# Substitutions in a minibinder for the bacterial Omega-protein

The target was Omega-protein, from bacteria.

Target sequence: MKLVIAEKPSVAISIAKVIGANKKKDGYYEGNGYRVSWCVGHLIQMANPDVYDEKYAKWNMADLPIIPKDYKYEVAKSTKKQFAILKKLLNDKELDTVINACDAGREGESIFRLVYNQANCKKKMKRLWISSMEDSAIKEGFDHLKDGKDYDNLFESAQARAIADWLVGMNVSRLYSCLYK

Starting minibinder: MDKEREEREAERRYDDGFSEKESEDYFRNKIDRWLKKGGVKGAIELIEDEIRRFIDFPIEKFEEERKR

This is the structural model for those sequences.
Amino acid sequence: MKLVIAEKPSVAISIAKVIGANKKKDGYYEGNGYRVSWCVGHLIQMANPDVYDEKYAKWNMADLPIIPKDYKYEVAKSTKKQFAILKKLLNDKELDTVINACDAGREGESIFRLVYNQANCKKKMKRLWISSMEDSAIKEGFDHLKDGKDYDNLFESAQARAIADWLVGMNVSRLYSCLYK
Amino acid sequence: MDKEREEREAERRYDDGFSEKESEDYFRNKIDRWLKKGGVKGAIELIEDEIRRFIDFPIEKFEEERKR
């Protein structure tokens, strides 16, 4: 059995129709050897500084810069329900392959990979890399699924950007607050 | 009316320390350039080093300007 994860429900519905996964379930569609589910944009977020050390709850210039050795991630409160569904599907013993069908690009790769990692999934990963949601494009994409490993560098680039944005946001805001109270 | 002088002054403000938003924009543009060079490995270390320099350098600059 194969699991397809799209970036949002509307994309999942379009894919499900094309591949014959027409039976609606709670949080996914099923049929023809497939399950199709979805993210709701980003479900996983980077942890705030106070998760690394309680002292970071207060904004002190003496504590800057804040640069973690290992970056931590958390399930966002607003998306816990959908993440729980995805985690269950990703760890189902009958699952042999998970297909990343999030939007083609750095952000879509990140949305999927962060969920995959947070769920501690070890299943084989494939990539549906298409830019059109026309039926013929979806069909052709499924005939030529890419190896998920081919997109590892894209994910690493997305992680570097997210880490950079986090470092800038956390350190610059705190610096300016401390300098210009 | 000297547009070239105004542009040089804007560049100096960009390089020497800015508003919070200007500093964030500067960093984000620099990060985008580093990632485009294809140097994903080590890019995080470069960003971390730049943040360290950013903390030390502008603190001194802003303190000098506030004493004037």

All structures and changes in binding described here were predicted by a computer model, and none was measured.

## The edges of the interface

We began with F to H at position 62 and R to L at position 66, both in the binder's third helix. F62 had rested against target L179, while R66 had no lasting contact.

Predicted affinity was essentially unchanged, and the starting design remained the parent, the design on which each mutant was built and against which it was compared. H62 lay against target L179 and M61, and L66 made no lasting contact either. Elsewhere, binder R28 was no longer close to the like charge of target R161. Histidine could apparently cover this edge about as well as phenylalanine.

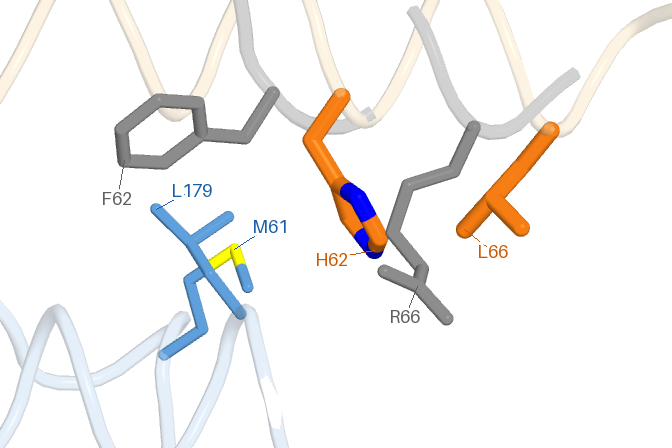
F to H at position 62 and R to L at position 66 near target M61 and L179, with the old binder overlaid on the new pose, old side chains gray, new ones orange and target residues blue. These views use one predicted model apiece and draw its polar contacts as dashes; a bond that most other predictions lack is treated as absent in the text.

The next mutant combined E to F at position 48 with F to E at position 62. E48 had lain against target I67 and hydrogen-bonded to target Y71, and F62 had covered target L179.

This was a poorer predicted binder, so we kept the parent. The model could not place it reliably, leaving no new contacts to read. Losing the hydrogen bond or putting a charge beside a leucine could each have contributed.

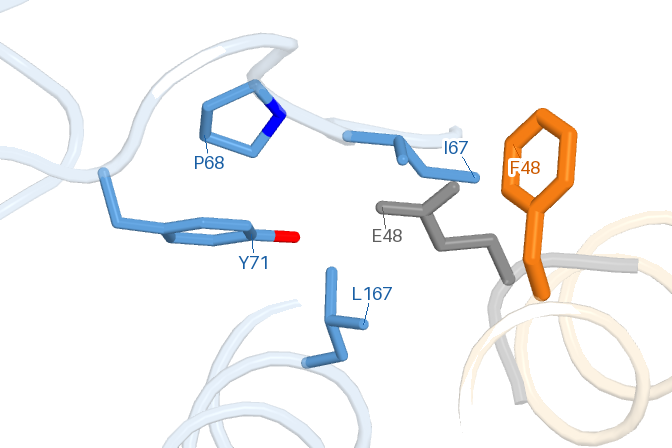
E to F at position 48, with target I67, P68, Y71 and L167.

Then came E to L at position 20, E to P at position 48 and F to L at position 54. On the target, E20 had hydrogen-bonded to S173 and leaned on Y176, E48 had met I67 and Y71, and F54 had covered V172 and L175.

Predicted affinity was lower, and the mutant was set aside. Its position on the target was uncertain. Proline within a helix interrupts backbone hydrogen bonding, which made P48 a suspect, although the two leucines could also have mattered.

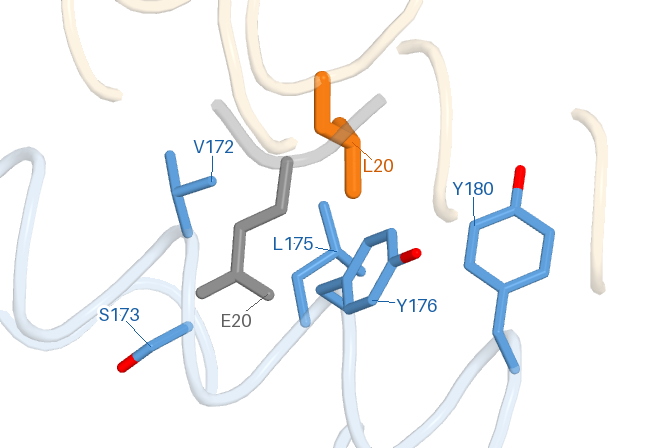
E to L at position 20, with target V172, S173, L175, Y176 and Y180.

## Around target S157 and R161

At the start of the binder's third helix, we made a single substitution, V to P at position 40. The valine had sat against target E156 and S157.

Predicted affinity was higher, and this mutant became the parent. P40 touched the same residues, so the contacts did not explain the gain. Proline is often comfortable in the first turn of a helix, where its missing amide hydrogen costs little, and it may have steadied the backbone here.

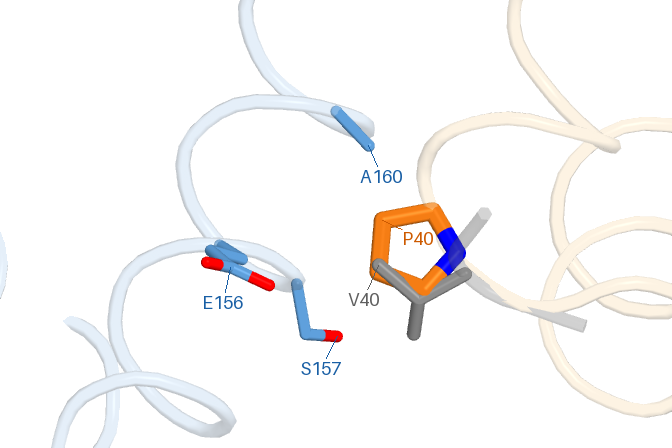
V to P at position 40, with target E156, S157 and A160.

We next combined R to S at position 28, I to Y at position 31 and I to F at position 47. R28, in the second helix, had formed a salt bridge with target D165, and both isoleucines had touched target A164.

Predicted affinity stayed about level, and the parent stood. Y31 hydrogen-bonded to the backbone of target S157 and lay along R161, while F47 covered target A164 and V168. However, S28 only grazed target R161, and the salt bridges from binder positions 28 and 32 were both gone. The new aromatic contacts may have offset the lost charge pairs.

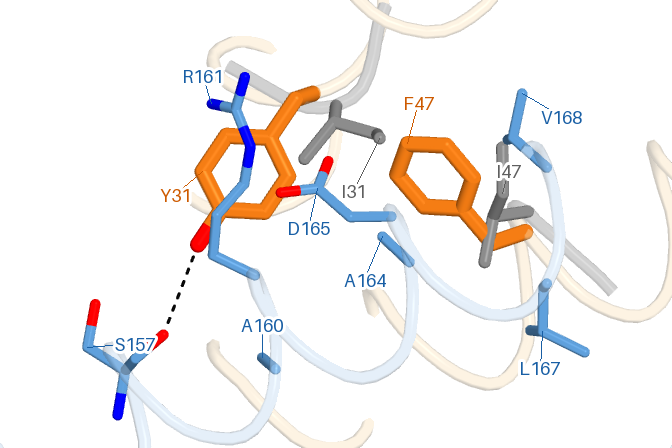
I to Y at position 31 and I to F at position 47, with target S157, R161, A164, D165 and V168.

Another mutant carried E to D at position 20, L to V at position 35 and R to Y at position 52. In the parent, these residues had rested on target Y176, R161 and I67, respectively.

It was a much poorer predicted binder and was dropped. No dependable pose emerged. Aspartate and valine have less reach than the residues they replaced and are less favorable in helices, but their effects could not be separated from that of the tyrosine.

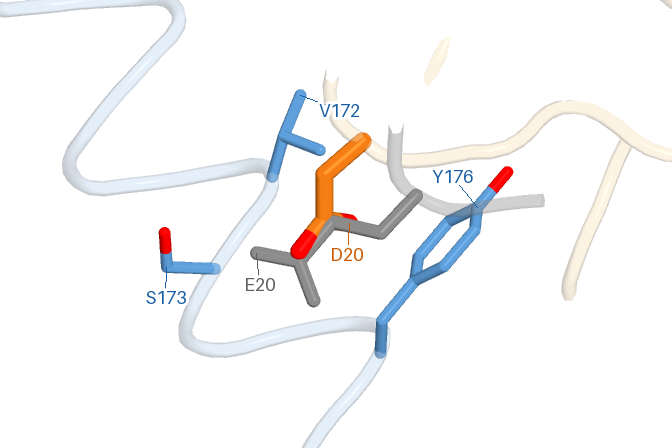
E to D at position 20, with target V172, S173 and Y176.

We then tried S to H at position 19, I to R at position 31 and P to F at position 40. S19, in the loop before the second helix, had made a backbone hydrogen bond to target Y176. I31 had touched target A164, and P40 had sat against target E156 and S157.

Predicted affinity was far lower, so the parent stayed. The model found no convincing placement. Arginine at 31 may have brought a positive charge too near target R161, and a bulky ring at 40 may have fitted badly, though neither was tested alone.

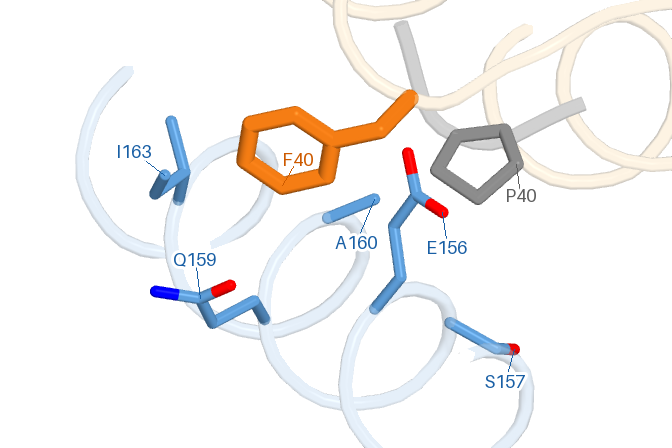
P to F at position 40, with target E156, S157, Q159, A160 and I163.

The following pair was P to A at position 40 and R to E at position 52. The proline had contacted target E156 and S157, and the arginine had lain against target I67.

The result was a poorer predicted binder, which we did not keep. A40 touched target E156 but no longer S157, and E52 merely brushed target P65 and I67. Contact thinned at both sites, and any backbone stiffening from the proline would also have been lost.

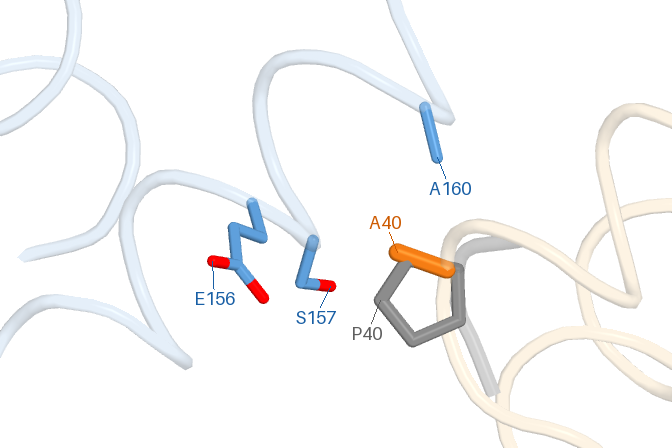
P to A at position 40, with target E156, S157 and A160.

On neighboring turns of the second helix, we made I to F at position 31 and L to M at position 35. I31 had touched target A164, and L35 had leaned on target R161.

Predicted affinity was much higher, and we took this mutant as the new parent. F31 spread over target A160, R161 and A164, while M35 reached target S157 and A160. Alanines leave room on a helix surface, and the ring and the flexible methionine probably filled it more completely. Unlike the earlier mutant with tyrosine at 31, this one also retained R28. The gain belonged to the pair, since neither substitution was made alone.

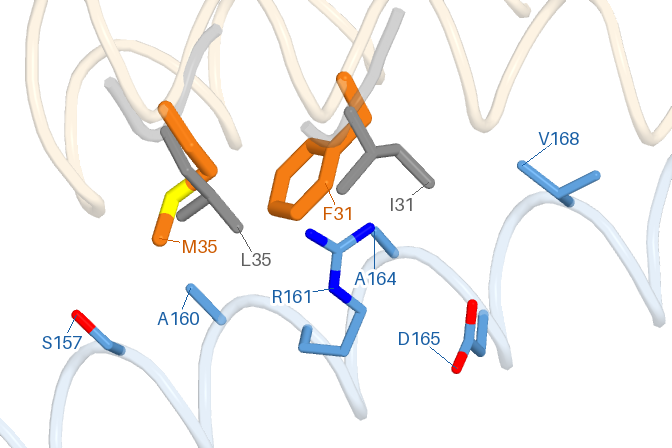
I to F at position 31 and L to M at position 35, with target S157, A160, R161, A164, D165 and V168.

## Around target V168 and the loop from L64 to Y71

Toward the middle of the interface, we combined F to Y at position 27 with I to E at position 51. F27 had covered target V168 and V172, and I51 had nestled against target L167, V168 and N171.

This mutant was a far poorer predicted binder and was discarded. Its pose was too uncertain to interpret. Burying a carboxylate against leucine and valine would be costly, and the tyrosine added another polar group to the same largely nonpolar patch.

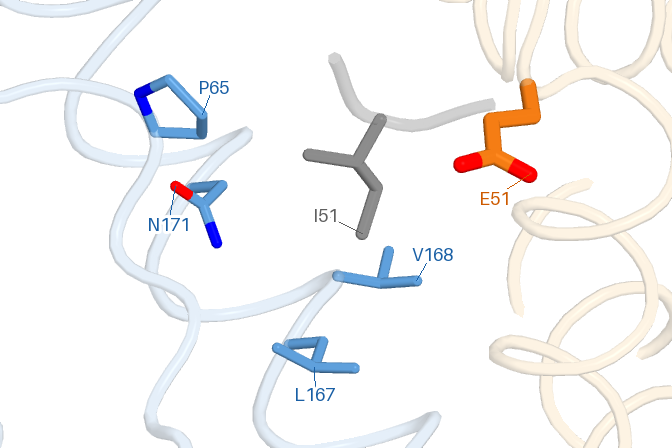
I to E at position 51, overlaid on the parent's pose, with target P65, L167, V168 and N171.

Next were S to W at position 23 and E to W at position 48. S23 had touched and hydrogen-bonded to target Y176, while E48 had touched target I67 and hydrogen-bonded to target Y71.

Predicted affinity was much lower, and the parent was retained. The model could not settle on a binding arrangement. Either tryptophan may have been too large for its site, and each displaced a hydrogen-bond partner of a target tyrosine.

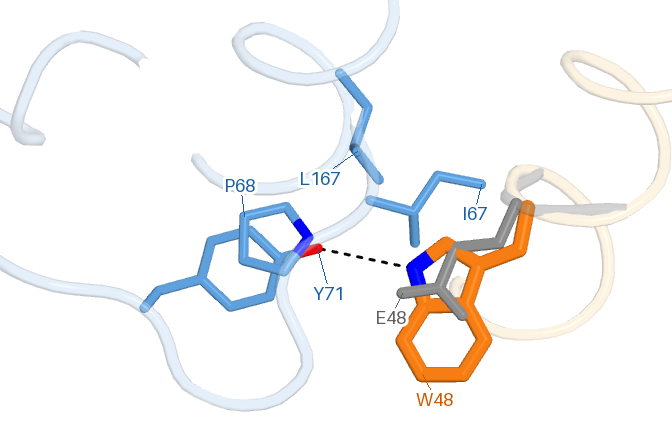
E to W at position 48, with target I67, P68, Y71 and L167.

We then made I to A at position 55 on its own. This isoleucine, in the third helix, had fitted among target L64, N171 and L175.

That one substitution gave a far poorer predicted binder, which was not carried forward. A55 touched target L64 and P65 but reached neither N171 nor L175. Binder I51 also gained contact with target I67 and lost it with L167. The isoleucine had apparently filled the space between the target's loop and helix, which a methyl group could not span.

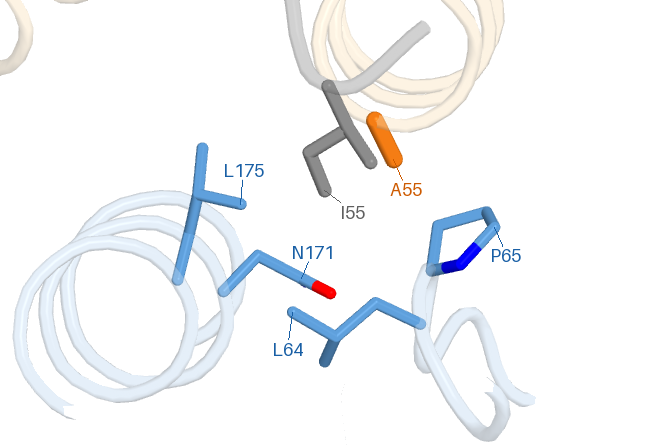
I to A at position 55, with target L64, P65, N171 and L175.

## Along the target helix from A160 to Y176

The next mutant had E to G at position 24, F to A at position 31 and D to Y at position 32. On the target, E24 had lain across V168 and V172, F31 had covered A160, R161 and A164, and D32 had formed a salt bridge with R161.

Predicted affinity was far lower, and we stayed with the parent. There was no trustworthy pose to inspect. The substitutions removed a ring and a charge pair and put a flexible glycine into the second helix, so several causes were plausible.

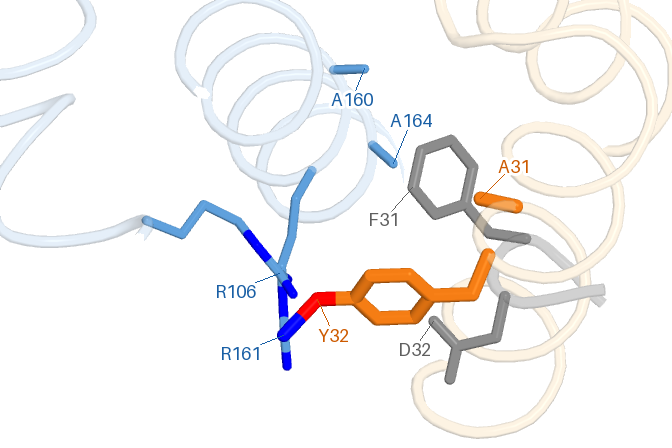
F to A at position 31 and D to Y at position 32, with target R106, A160, R161 and A164.

We followed with F to L at position 18, E to K at position 24 and G to S at position 39. F18 had hydrogen-bonded through its backbone to target Y176, and E24 had rested on target V168 and V172. G39, in the loop before the third helix, had no lasting contact.

This was a better predicted binder, and it became the parent. L18 kept the backbone bond, and S39 also lacked a lasting contact. K24 lay across the same valines and added a hydrogen bond to target S173, as did binder E20. Lysine suits such a site because its hydrocarbon stem can cover nonpolar surface while its tip reaches a polar partner. That may explain the gain, although K24 was not tested alone.

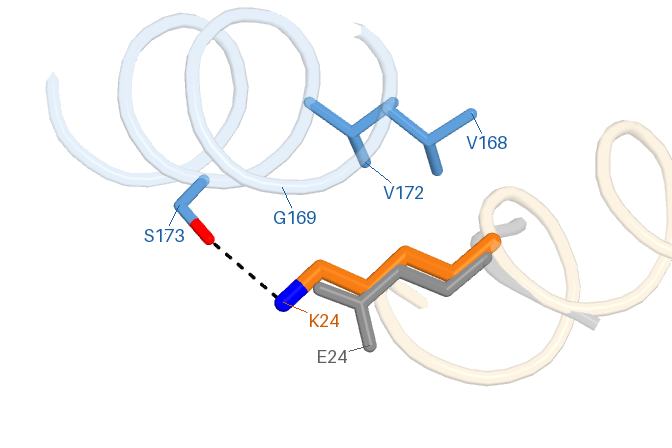
E to K at position 24, with target V168, G169, V172 and S173.

We returned to the middle with F to Y at position 27 and I to T at position 51. F27 had covered target V168 and V172, and I51 had met target L167, V168 and N171.

The mutant was a much poorer predicted binder and was left behind. Y27 kept only target V168, and T51 touched target I67 and N171 while losing L167 and V168. Binder K24 picked up target G169 and lay against S173, and binder I47 gained target A164, but binder S23 lost its hydrogen bond to target Y176. Added polarity at this nonpolar center probably hurt. Both mutants with a polar residue at 51 also carried Y27, so the blame could not be divided.

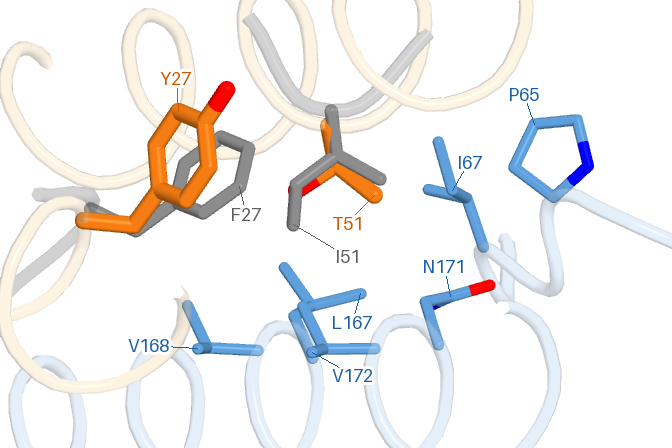
I to T at position 51 and F to Y at position 27, with target P65, I67, L167, V168, N171 and V172.

In the loop before the second helix, we made L to G at position 18. The leucine's contact had been a backbone hydrogen bond to target Y176.

Predicted affinity hardly moved, and the parent was kept. G18 had no persistent contact with the target, which suggested that neither the side chain nor that hydrogen bond contributed much.

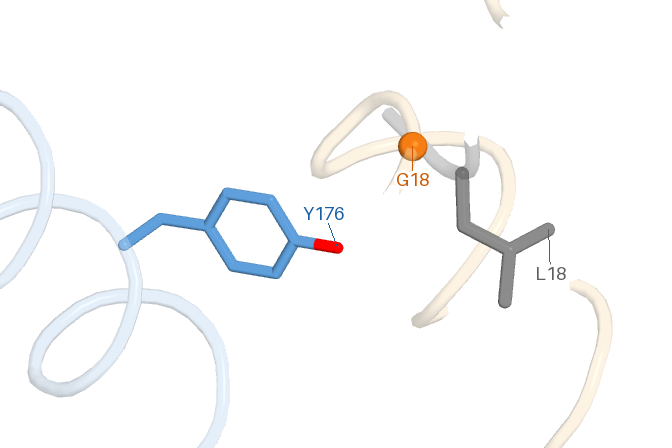
L to G at position 18, with target Y176.

We also paired L to I at position 18 with E to I at position 48. L18 had made its backbone bond to target Y176, and E48 had touched target I67 and hydrogen-bonded to target Y71.

The mutant was neither a better nor a poorer predicted binder, so the parent stood. I18 preserved the backbone bond. I48 gave up the bond to target Y71 but lay against target I67 and L167, and binder R52 gained contact with target P65. Nonpolar contact may have compensated for the lost hydrogen bond.

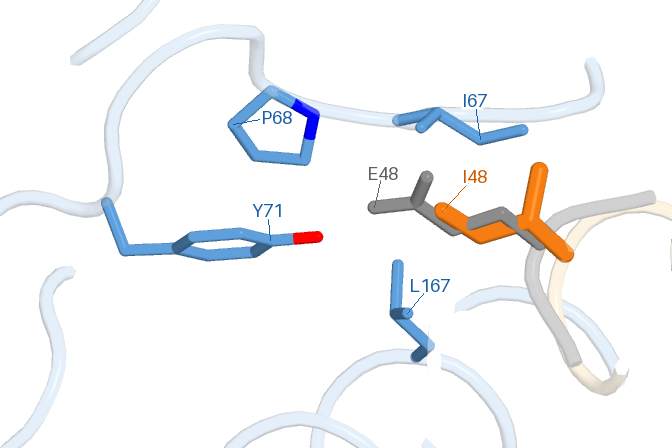
E to I at position 48, with target I67, P68, Y71 and L167.

## The interface as a whole

The best design carried L18, K24, F31, M35, S39 and P40. Its predicted affinity was far higher than that of the starting design, and its interface was modelled with confidence.

Final minibinder: MDKEREEREAERRYDDGLSEKESKDYFRNKFDRWMKKGSPKGAIELIEDEIRRFIDFPIEKFEEERKR

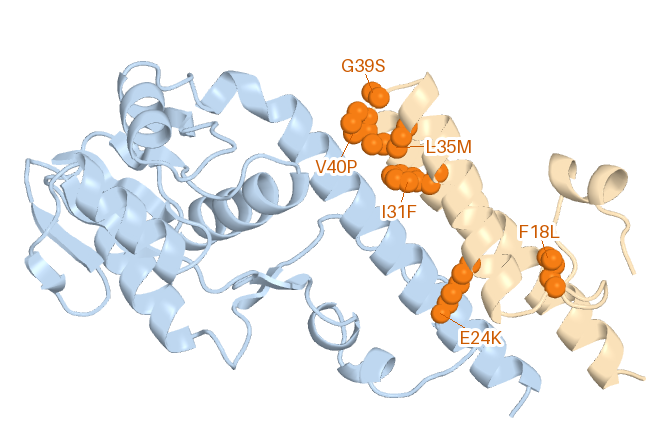
The final complex, with the target pale blue, the binder pale orange and side chains that differ from the start shown as orange spheres.

The predictions favored a binder whose second and third helices laid nonpolar side chains along the target helix from E156 to L179. Binder I55, beside target L64 and L175, was the clearest case, since shortening it alone was very costly. The favored designs also kept F27 and I51 over target V168, and paired an aromatic F31 with a flexible M35 around target A160. Proline was preferred at position 40, where the third helix began.

Around this core, the predictions favored polar partners, with binder R28 and D32 meeting target D165 and R161, and binder E20, S23 and K24 meeting target S173 and Y176. Positions 18, 62 and 66 appeared tolerant, and position 48 accepted isoleucine as well as glutamate.

The changes to avoid, by these predictions, were shrinking I55 and making positions 27 and 51 more polar together. Aromatic rings or proline at 48, and arginine or alanine at 31, also appeared only in poorer predicted binders, though always alongside other substitutions.